Changes to a minibinder against a Bacillota ATP-cone domain-containing protein

The target is an ATP-cone domain-containing protein from Bacillota.

Target sequence: MEIKLQIGDTEKTFVTGRPKARAVRDAIKLAKNLDPKNISEETLDEMVDFTVDTYGKQFTRDDVYDGIYADEMIEVLTKTVREVANGTSKKVESKNDQAGTVVENC

Starting binder sequence: SIDISSLSSSEAEKLLEKLYEELEKDKKELEKNPTKEKLEKAKKRADIAAEVIKKHSLPPLLALQVAVYILQLEIIIAANNN

Here is the predicted structure of the unmutated complex.
Amino acid sequence: MEIKLQIGDTEKTFVTGRPKARAVRDAIKLAKNLDPKNISEETLDEMVDFTVDTYGKQFTRDDVYDGIYADEMIEVLTKTVREVANGTSKKVESKNDQAGTVVENC
Amino acid sequence: SIDISSLSSSEAEKLLEKLYEELEKDKKELEKNPTKEKLEKAKKRADIAAEVIKKHSLPPLLALQVAVYILQLEIIIAANNN
């Protein structure tokens, strides 16, 4: 996974490896804490903090808020959560379904 | 098949307001009784809503409210996708 942030005069690219199980658990916890009917700065901070933690704190919360344009915010913040949530399913599909127990998506 | 790119800003905003209400209903229905048909319907609506947000400049609060529903639905769908 990668994210691009404007830091100072330059665009920097940060990378992280495949998400671990904790990241999936943290995404579920984040979703449970959000209330679409009561969006506040705390809502934004929770989504940004999830992104920072997923990238191993290579950048700060302020780096995210200062490093993306307003029209990119939703895509940037949801991309990380989407990739964490969907990455396990994609890996199963891309590694060929296991012929013997391929449908064991328990 | 709706061409989201061809919508006016006013049309896109009205569509997103409608999707906001529909996505809330999708979430409530999936929390009560997740069926394959409901999961597929919710995924299709979530994908449409994501495209509207991506392709149009929308009121930030409305877009954020919808984005949170999209996120929540994607997690529910992933948890039930076998």

All structures and all shifts in binding described here come from computation, with no measurement to confirm them.

Design 1 carries p.Glu74Asp and is computed to bind more tightly than the starting binder. Glu74, in the binder's third helix, forms a salt bridge with target Arg82. Asp keeps the bridge and touches target Ala85, while binder Ile75 picks up target Ala31. The shorter acid may hold the charge pair with less flexibility. This becomes the working design.

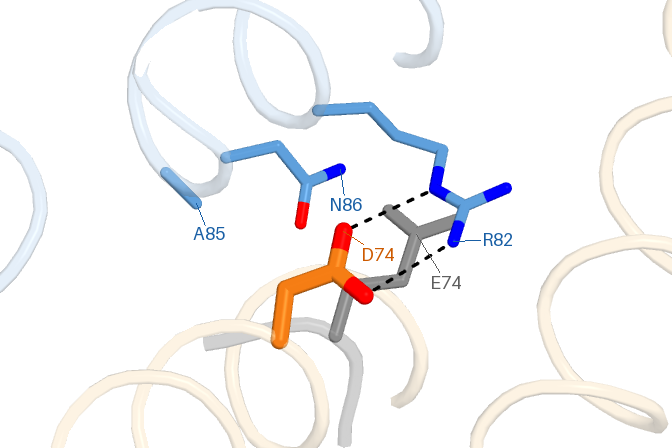
p.Glu74Asp beside target Arg82, Ala85 and Asn86, with the old side chain gray, the new one orange and target residues blue. Dashes in these pictures mark polar contacts in a single prediction; a bond that most other predictions lack is treated as absent in the text.

With p.Leu71Ile/p.Leu73Ile, the binder's predicted hold on the target tightens. Both sit in helix 3. Ile71 keeps the leucine's contacts with target Ala31 and Val81 but leaves Leu30, and position 73 has no lasting contact either way. The binder shifts, bringing its Leu64 against target Met47 and its Ala67 and Ile70 against target Thr78, while a few other contacts lapse. The branched side chains may seat the helix better, though their contributions cannot be separated. Both join the working design.

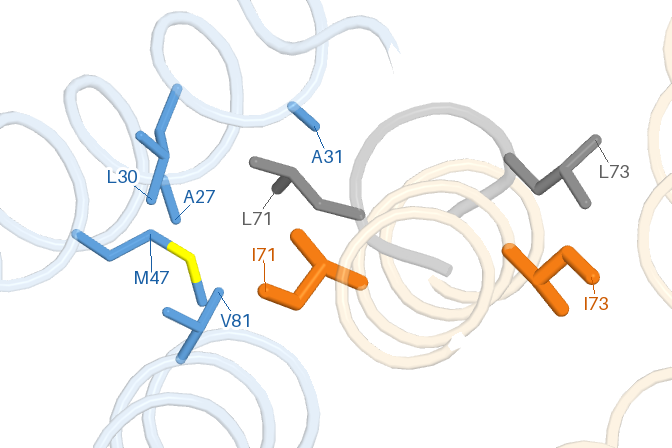
p.Leu71Ile/p.Leu73Ile with target Ala27, Leu30, Ala31, Met47 and Val81.

The pair p.Tyr69Ala/p.Asp74Ala is predicted to make the binder less potent at binding than the working design. Ala69 loses the tyrosine's contact with target Pro36, and Ala74 still touches target Arg82 but cannot pair with its charge. The salt bridge from binder Glu24 to target Lys37 also disappears. Any of these losses could matter, and neither change is kept.

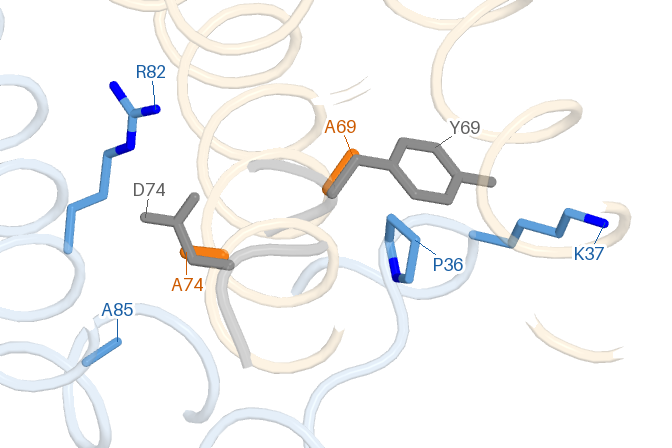
p.Tyr69Ala/p.Asp74Ala with target Pro36, Lys37, Arg82 and Ala85.

Swap in p.Glu21Lys and the modelled binder ends up binding much like the working design. This helix 1 position makes no consistent target contact with either charge, which probably explains the indifference. Glu21 stays.

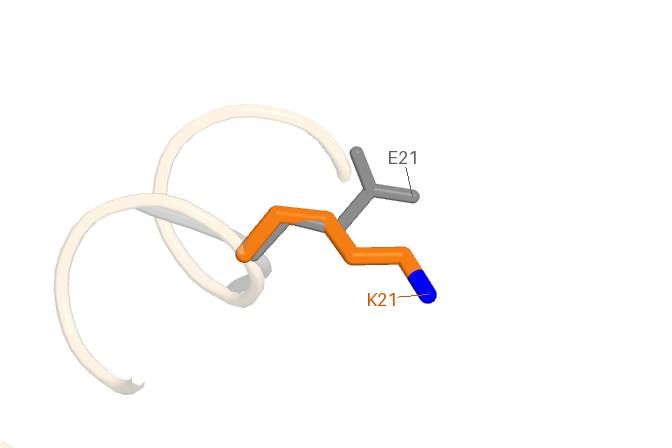
p.Glu21Lys, with no target residue near enough to show.

The computed interaction of the p.Asp47Asn/p.Leu64Val variant keeps about the strength of the working design. In binder helix 2, Asn47 replaces a salt bridge to target Arg82 with a hydrogen bond, and binder Lys43 no longer sits close to that like charge. In helix 3, Val64 keeps target Ile39 and trades Thr43, Leu44 and Met47 for Ile74. Losses and gains may cancel, and the pair is set aside.

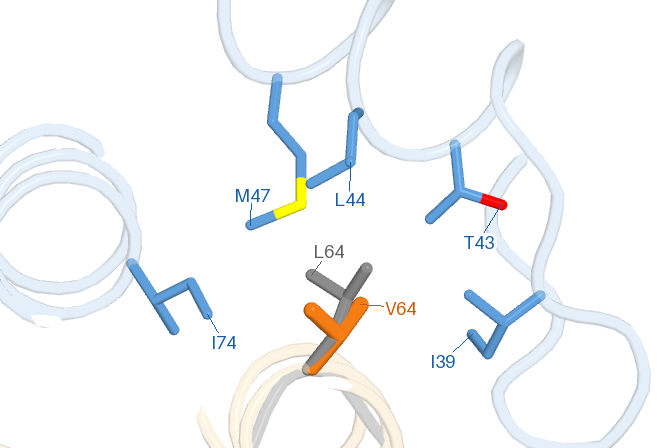
p.Leu64Val with target Ile39, Thr43, Leu44, Met47 and Ile74.

For p.Glu13Lys, the computation gives essentially unaltered binding. Neither side chain at this helix 1 position engages the target, so the charge reversal has no evident partner to attract or repel. The working design stands.

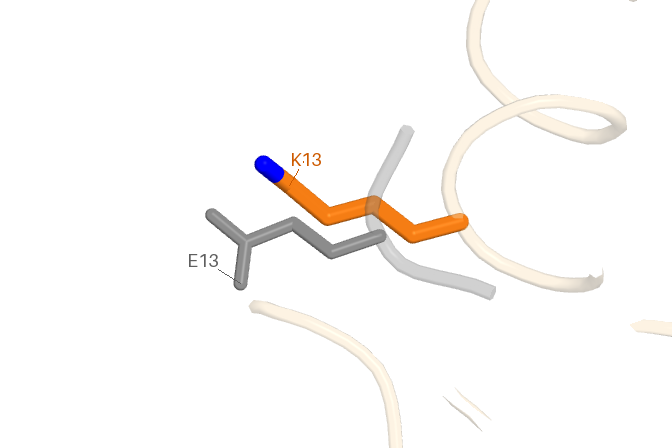
p.Glu13Lys, too far from the target for any of its residues to appear.

With p.Ala46Glu/p.Ala78Ser, the predicted hold loosens. Both binder alanines only graze the target. Glu46 in helix 2 adds a salt bridge to target Arg82, and Ser78 in helix 3 hydrogen bonds to target Asn86, but binder Ile70 loses target Thr78. The new polar bonds may not repay that loss and the cost of shedding water. Both alanines stay.

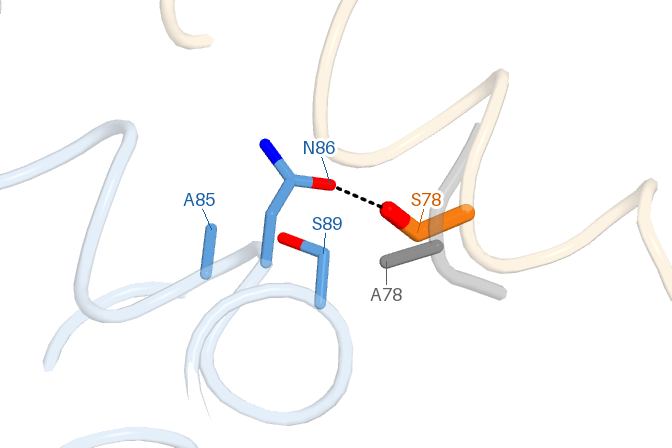
p.Ala78Ser with target Ala85, Asn86 and Ser89.

The change p.Asp74Met is predicted to leave the binder far less potent at binding. Met still lies against target Arg82, but the salt bridge is gone. Because this change comes alone, it is good evidence that position 74 needs a negative charge and that nonpolar contact with the arginine is no substitute. Asp74 stays.

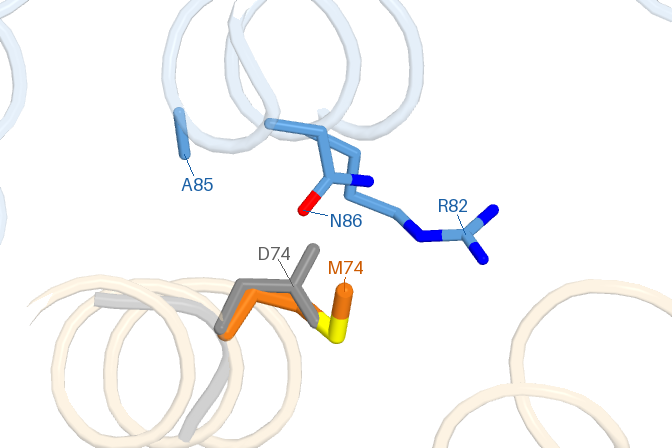
p.Asp74Met with target Arg82, Ala85 and Asn86.

Swap in p.Glu37Ala and the binder is expected to bind about as well as the working design. Position 37, in helix 2, stays out of the interface before and after, so trimming it removes no target contact. The change is not kept.

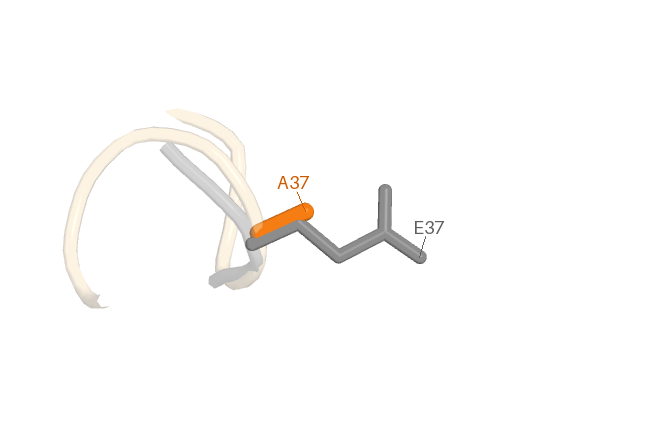
p.Glu37Ala, with no target residue in range.

The modelled interaction of the p.Lys36Leu/p.Ile70Gln variant loses a great deal of strength. Position 36, in binder helix 2, is off the interface. In helix 3, Ile70 rests against target Thr78 and Arg82, whereas Gln hydrogen bonds to Arg82 and leaves Thr78. The binder moves, breaking the salt bridges from its Glu24 to target Lys37 and its Asp47 to target Arg82. Losing nonpolar support at 70 is the likelier cause, though it is not tested alone. Both changes are dropped.

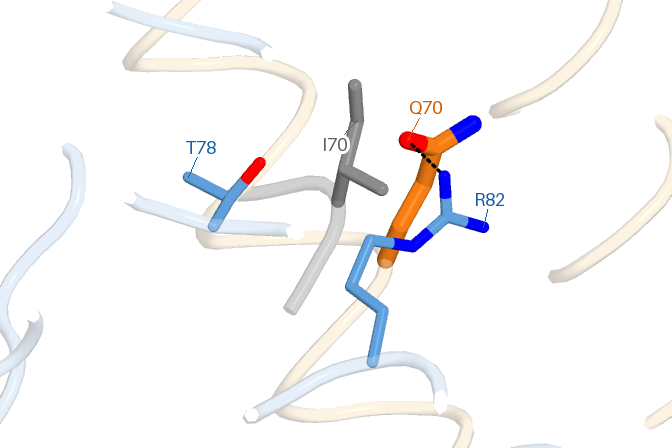
p.Ile70Gln with target Thr78 and Arg82.

Computed binding for p.Asn33Asp is about unaltered. This binder loop residue finds no regular partner on the target as either amide or acid, and the working design keeps Asn33.

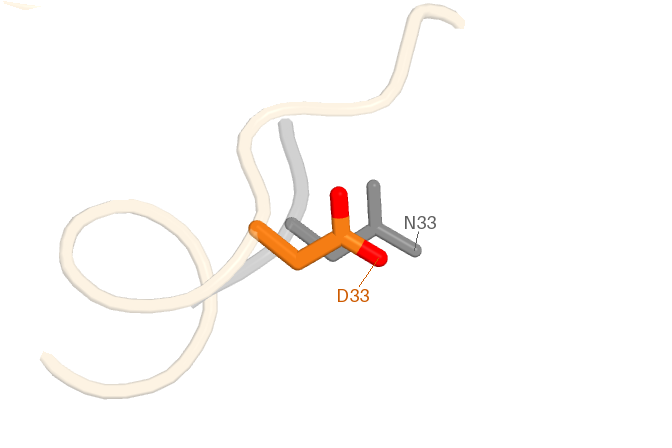
p.Asn33Asp, with no target residue close enough to draw.

With p.Tyr20Phe/p.Val68Thr, the predicted hold loosens. In binder helix 1, Tyr20 brushes target Pro36 and Lys37, and Phe brushes only Pro36. In helix 3, Thr68 keeps the valine's contacts with target Leu34 and Pro36, while binder Leu61 loses target Ile39. A hydroxyl may suit this nonpolar spot less than a methyl, but the two changes are not separated. Neither is kept.

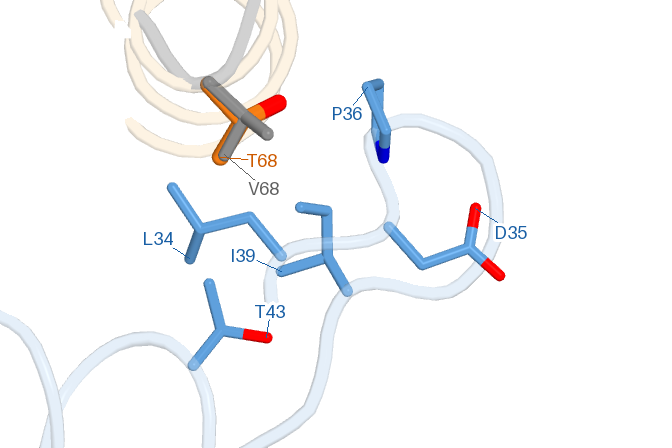
p.Val68Thr with target Leu34, Asp35, Pro36, Ile39 and Thr43.

The change p.Ile71Phe is expected to render the binder less potent at binding. The ring adds target Ala27, Leu30 and Leu34 to the isoleucine's Ala31 and Val81. Along the helix, however, binder Leu64 loses target Thr43 and Met47, and binder Ala67 loses target Thr78. The bulk seems to gain local contact at the expense of the helix's overall fit. Ile71 stays.

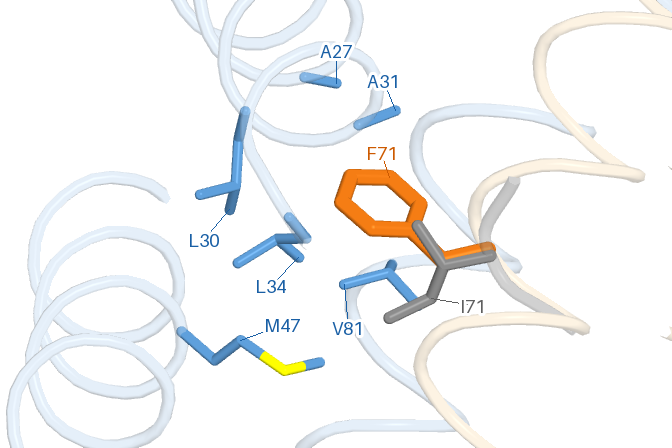
p.Ile71Phe with target Ala27, Leu30, Ala31, Leu34, Met47 and Val81.

Swap in p.Val68Lys and the modelled binder ends up much weaker. Lys keeps target Leu34 and Pro36 and adds hydrogen bonds to Thr43 and the backbone of Asp35 and Asn38, while binder Ile70 loses target Thr78. Partly burying a positive charge without a salt bridge probably costs more than these bonds return. Val68 stays.

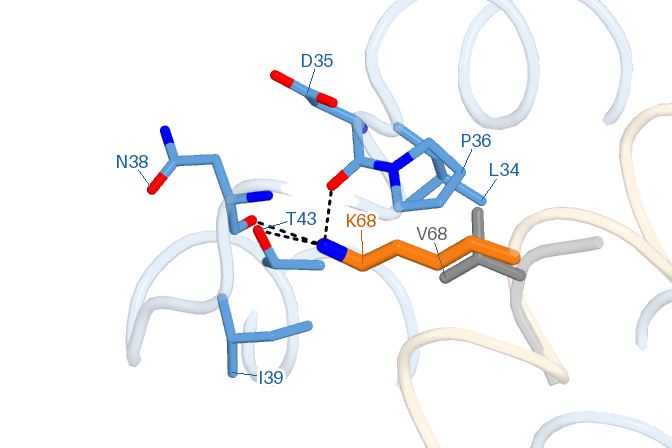
p.Val68Lys with target Leu34, Asp35, Pro36, Asn38 and Thr43.

The predicted interaction of the p.Ile53Trp/p.Asn81Glu variant loses strength against the working design. In binder helix 2, Ile53 touches target Glu75, and Trp spreads onto Ile74 and Thr78 as well. Binder loop position 81 only skims target Ser89 either way. Binder Ile70 again loses Thr78, so the large ring may be displacing a useful contact. The pair is dropped.

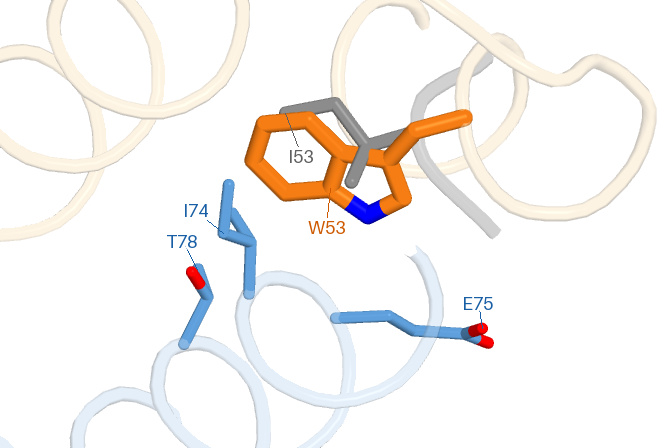
p.Ile53Trp with target Ile74, Glu75 and Thr78.

For p.Ile48Glu/p.Val68Gln, computed binding is roughly unaltered. Position 48, in binder helix 2, does not engage the target. Gln68 keeps target Leu34 and Pro36, reaches Thr43 and hydrogen bonds to the Asp35 backbone. Unless Glu48 is compensating, a longer polar side chain is tolerated here when neutral, which fits charge being the trouble with lysine. The working design stands.

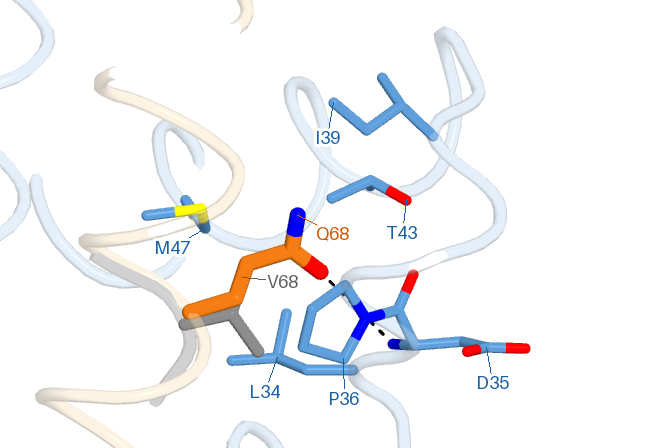
p.Val68Gln with target Leu34, Asp35, Pro36 and Thr43.

With p.Val68Leu/p.Asn82Asp, the modelled hold loosens. Leu68 adds target Thr43 and Met47 to the valine's contacts, and the binder's C-terminal residue 82 has no stable contact in either form. The contacts do not explain the decline, and neither change is kept.

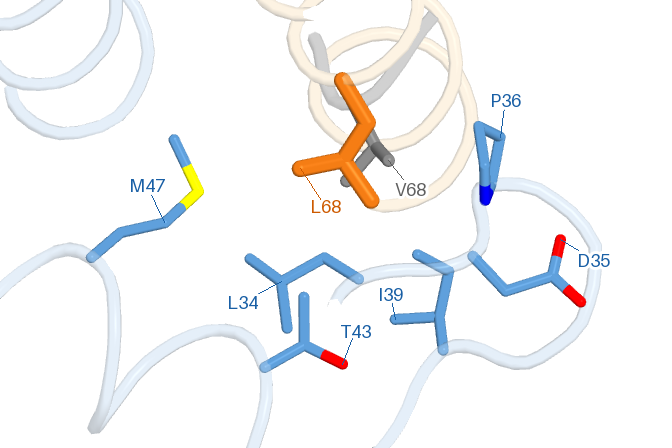
p.Val68Leu with target Leu34, Pro36, Thr43 and Met47.

The pair p.Gln72Leu/p.Asn82Arg is predicted to make the binder less potent at binding. Gln72, in helix 3, hydrogen bonds to the backbone of target Ala31 and Leu34. Leu touches Ala31 and Pro36 but cannot make those bonds, and the bond from binder Gln65 to the target Pro36 backbone goes too. Since the binder's new Arg82 stays clear of the target, the lost bonds are the likelier cause. Both changes are dropped.

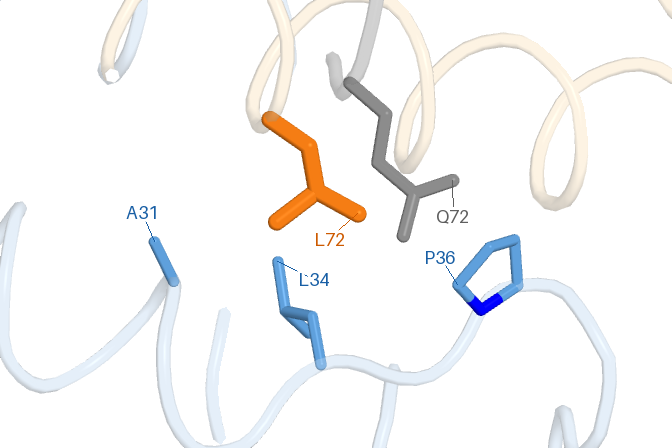
p.Gln72Leu with target Ala31, Leu34 and Pro36.

Swap in p.Glu13Lys/p.Leu61Glu and the binder ends up stronger in the prediction. Lys13 remains off the interface and made no clear difference alone, which points to Glu61 in helix 3. It touches target Ile39 as the leucine did, and target Met47 changes partners from binder Leu64 to Ile71. No new salt bridge appears, and the contacts offer no clear reason for the gain. Both changes enter the working design.

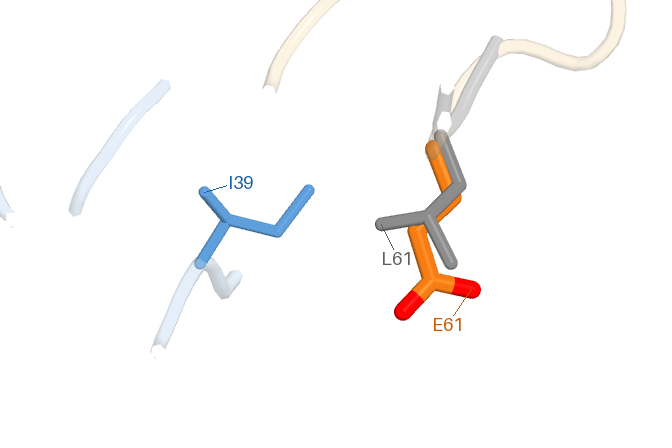
p.Leu61Glu with target Ile39.

This design is the best overall, carrying p.Glu13Lys/p.Leu61Glu/p.Leu71Ile/p.Leu73Ile/p.Glu74Asp. It is predicted, with a confidently modelled interface, to bind far better than the starting binder.

Final binder sequence: SIDISSLSSSEAKKLLEKLYEELEKDKKELEKNPTKEKLEKAKKRADIAAEVIKKHSLPPELALQVAVYIIQIDIIIAANNN

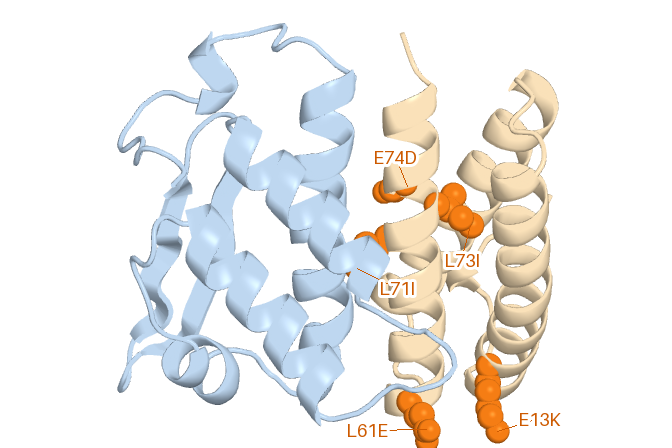
The final complex, with the target pale blue, the binder pale orange and side chains that differ from the start as orange spheres.

Against this target, the predictions favor an interface carried by binder helix 3. Position 74 needs an acid facing target Arg82, with Asp preferred to Glu. Moderately sized nonpolar side chains suit the middle: Val68 against target Leu34 and Pro36, Ile70 near target Thr78 and Arg82, and Ile71 against target Ala31, Met47 and Val81. Binder Gln65 and Gln72 supply hydrogen bonds to the target backbone that appear worth keeping, and Glu is favored over Leu at 61. Binder positions 13, 21, 33 and 37, away from the interface, tolerate the changes tried.

The predictions argue against removing the charge at binder position 74, putting lysine at 68 or crowding 71 with an aromatic ring. Less certainly, because they come with other changes, they disfavor Gln at 70, Leu at 72 and Trp at 53. Extra contacts at one position often accompany weaker predicted binding, so the fit of the whole helix appears to matter more.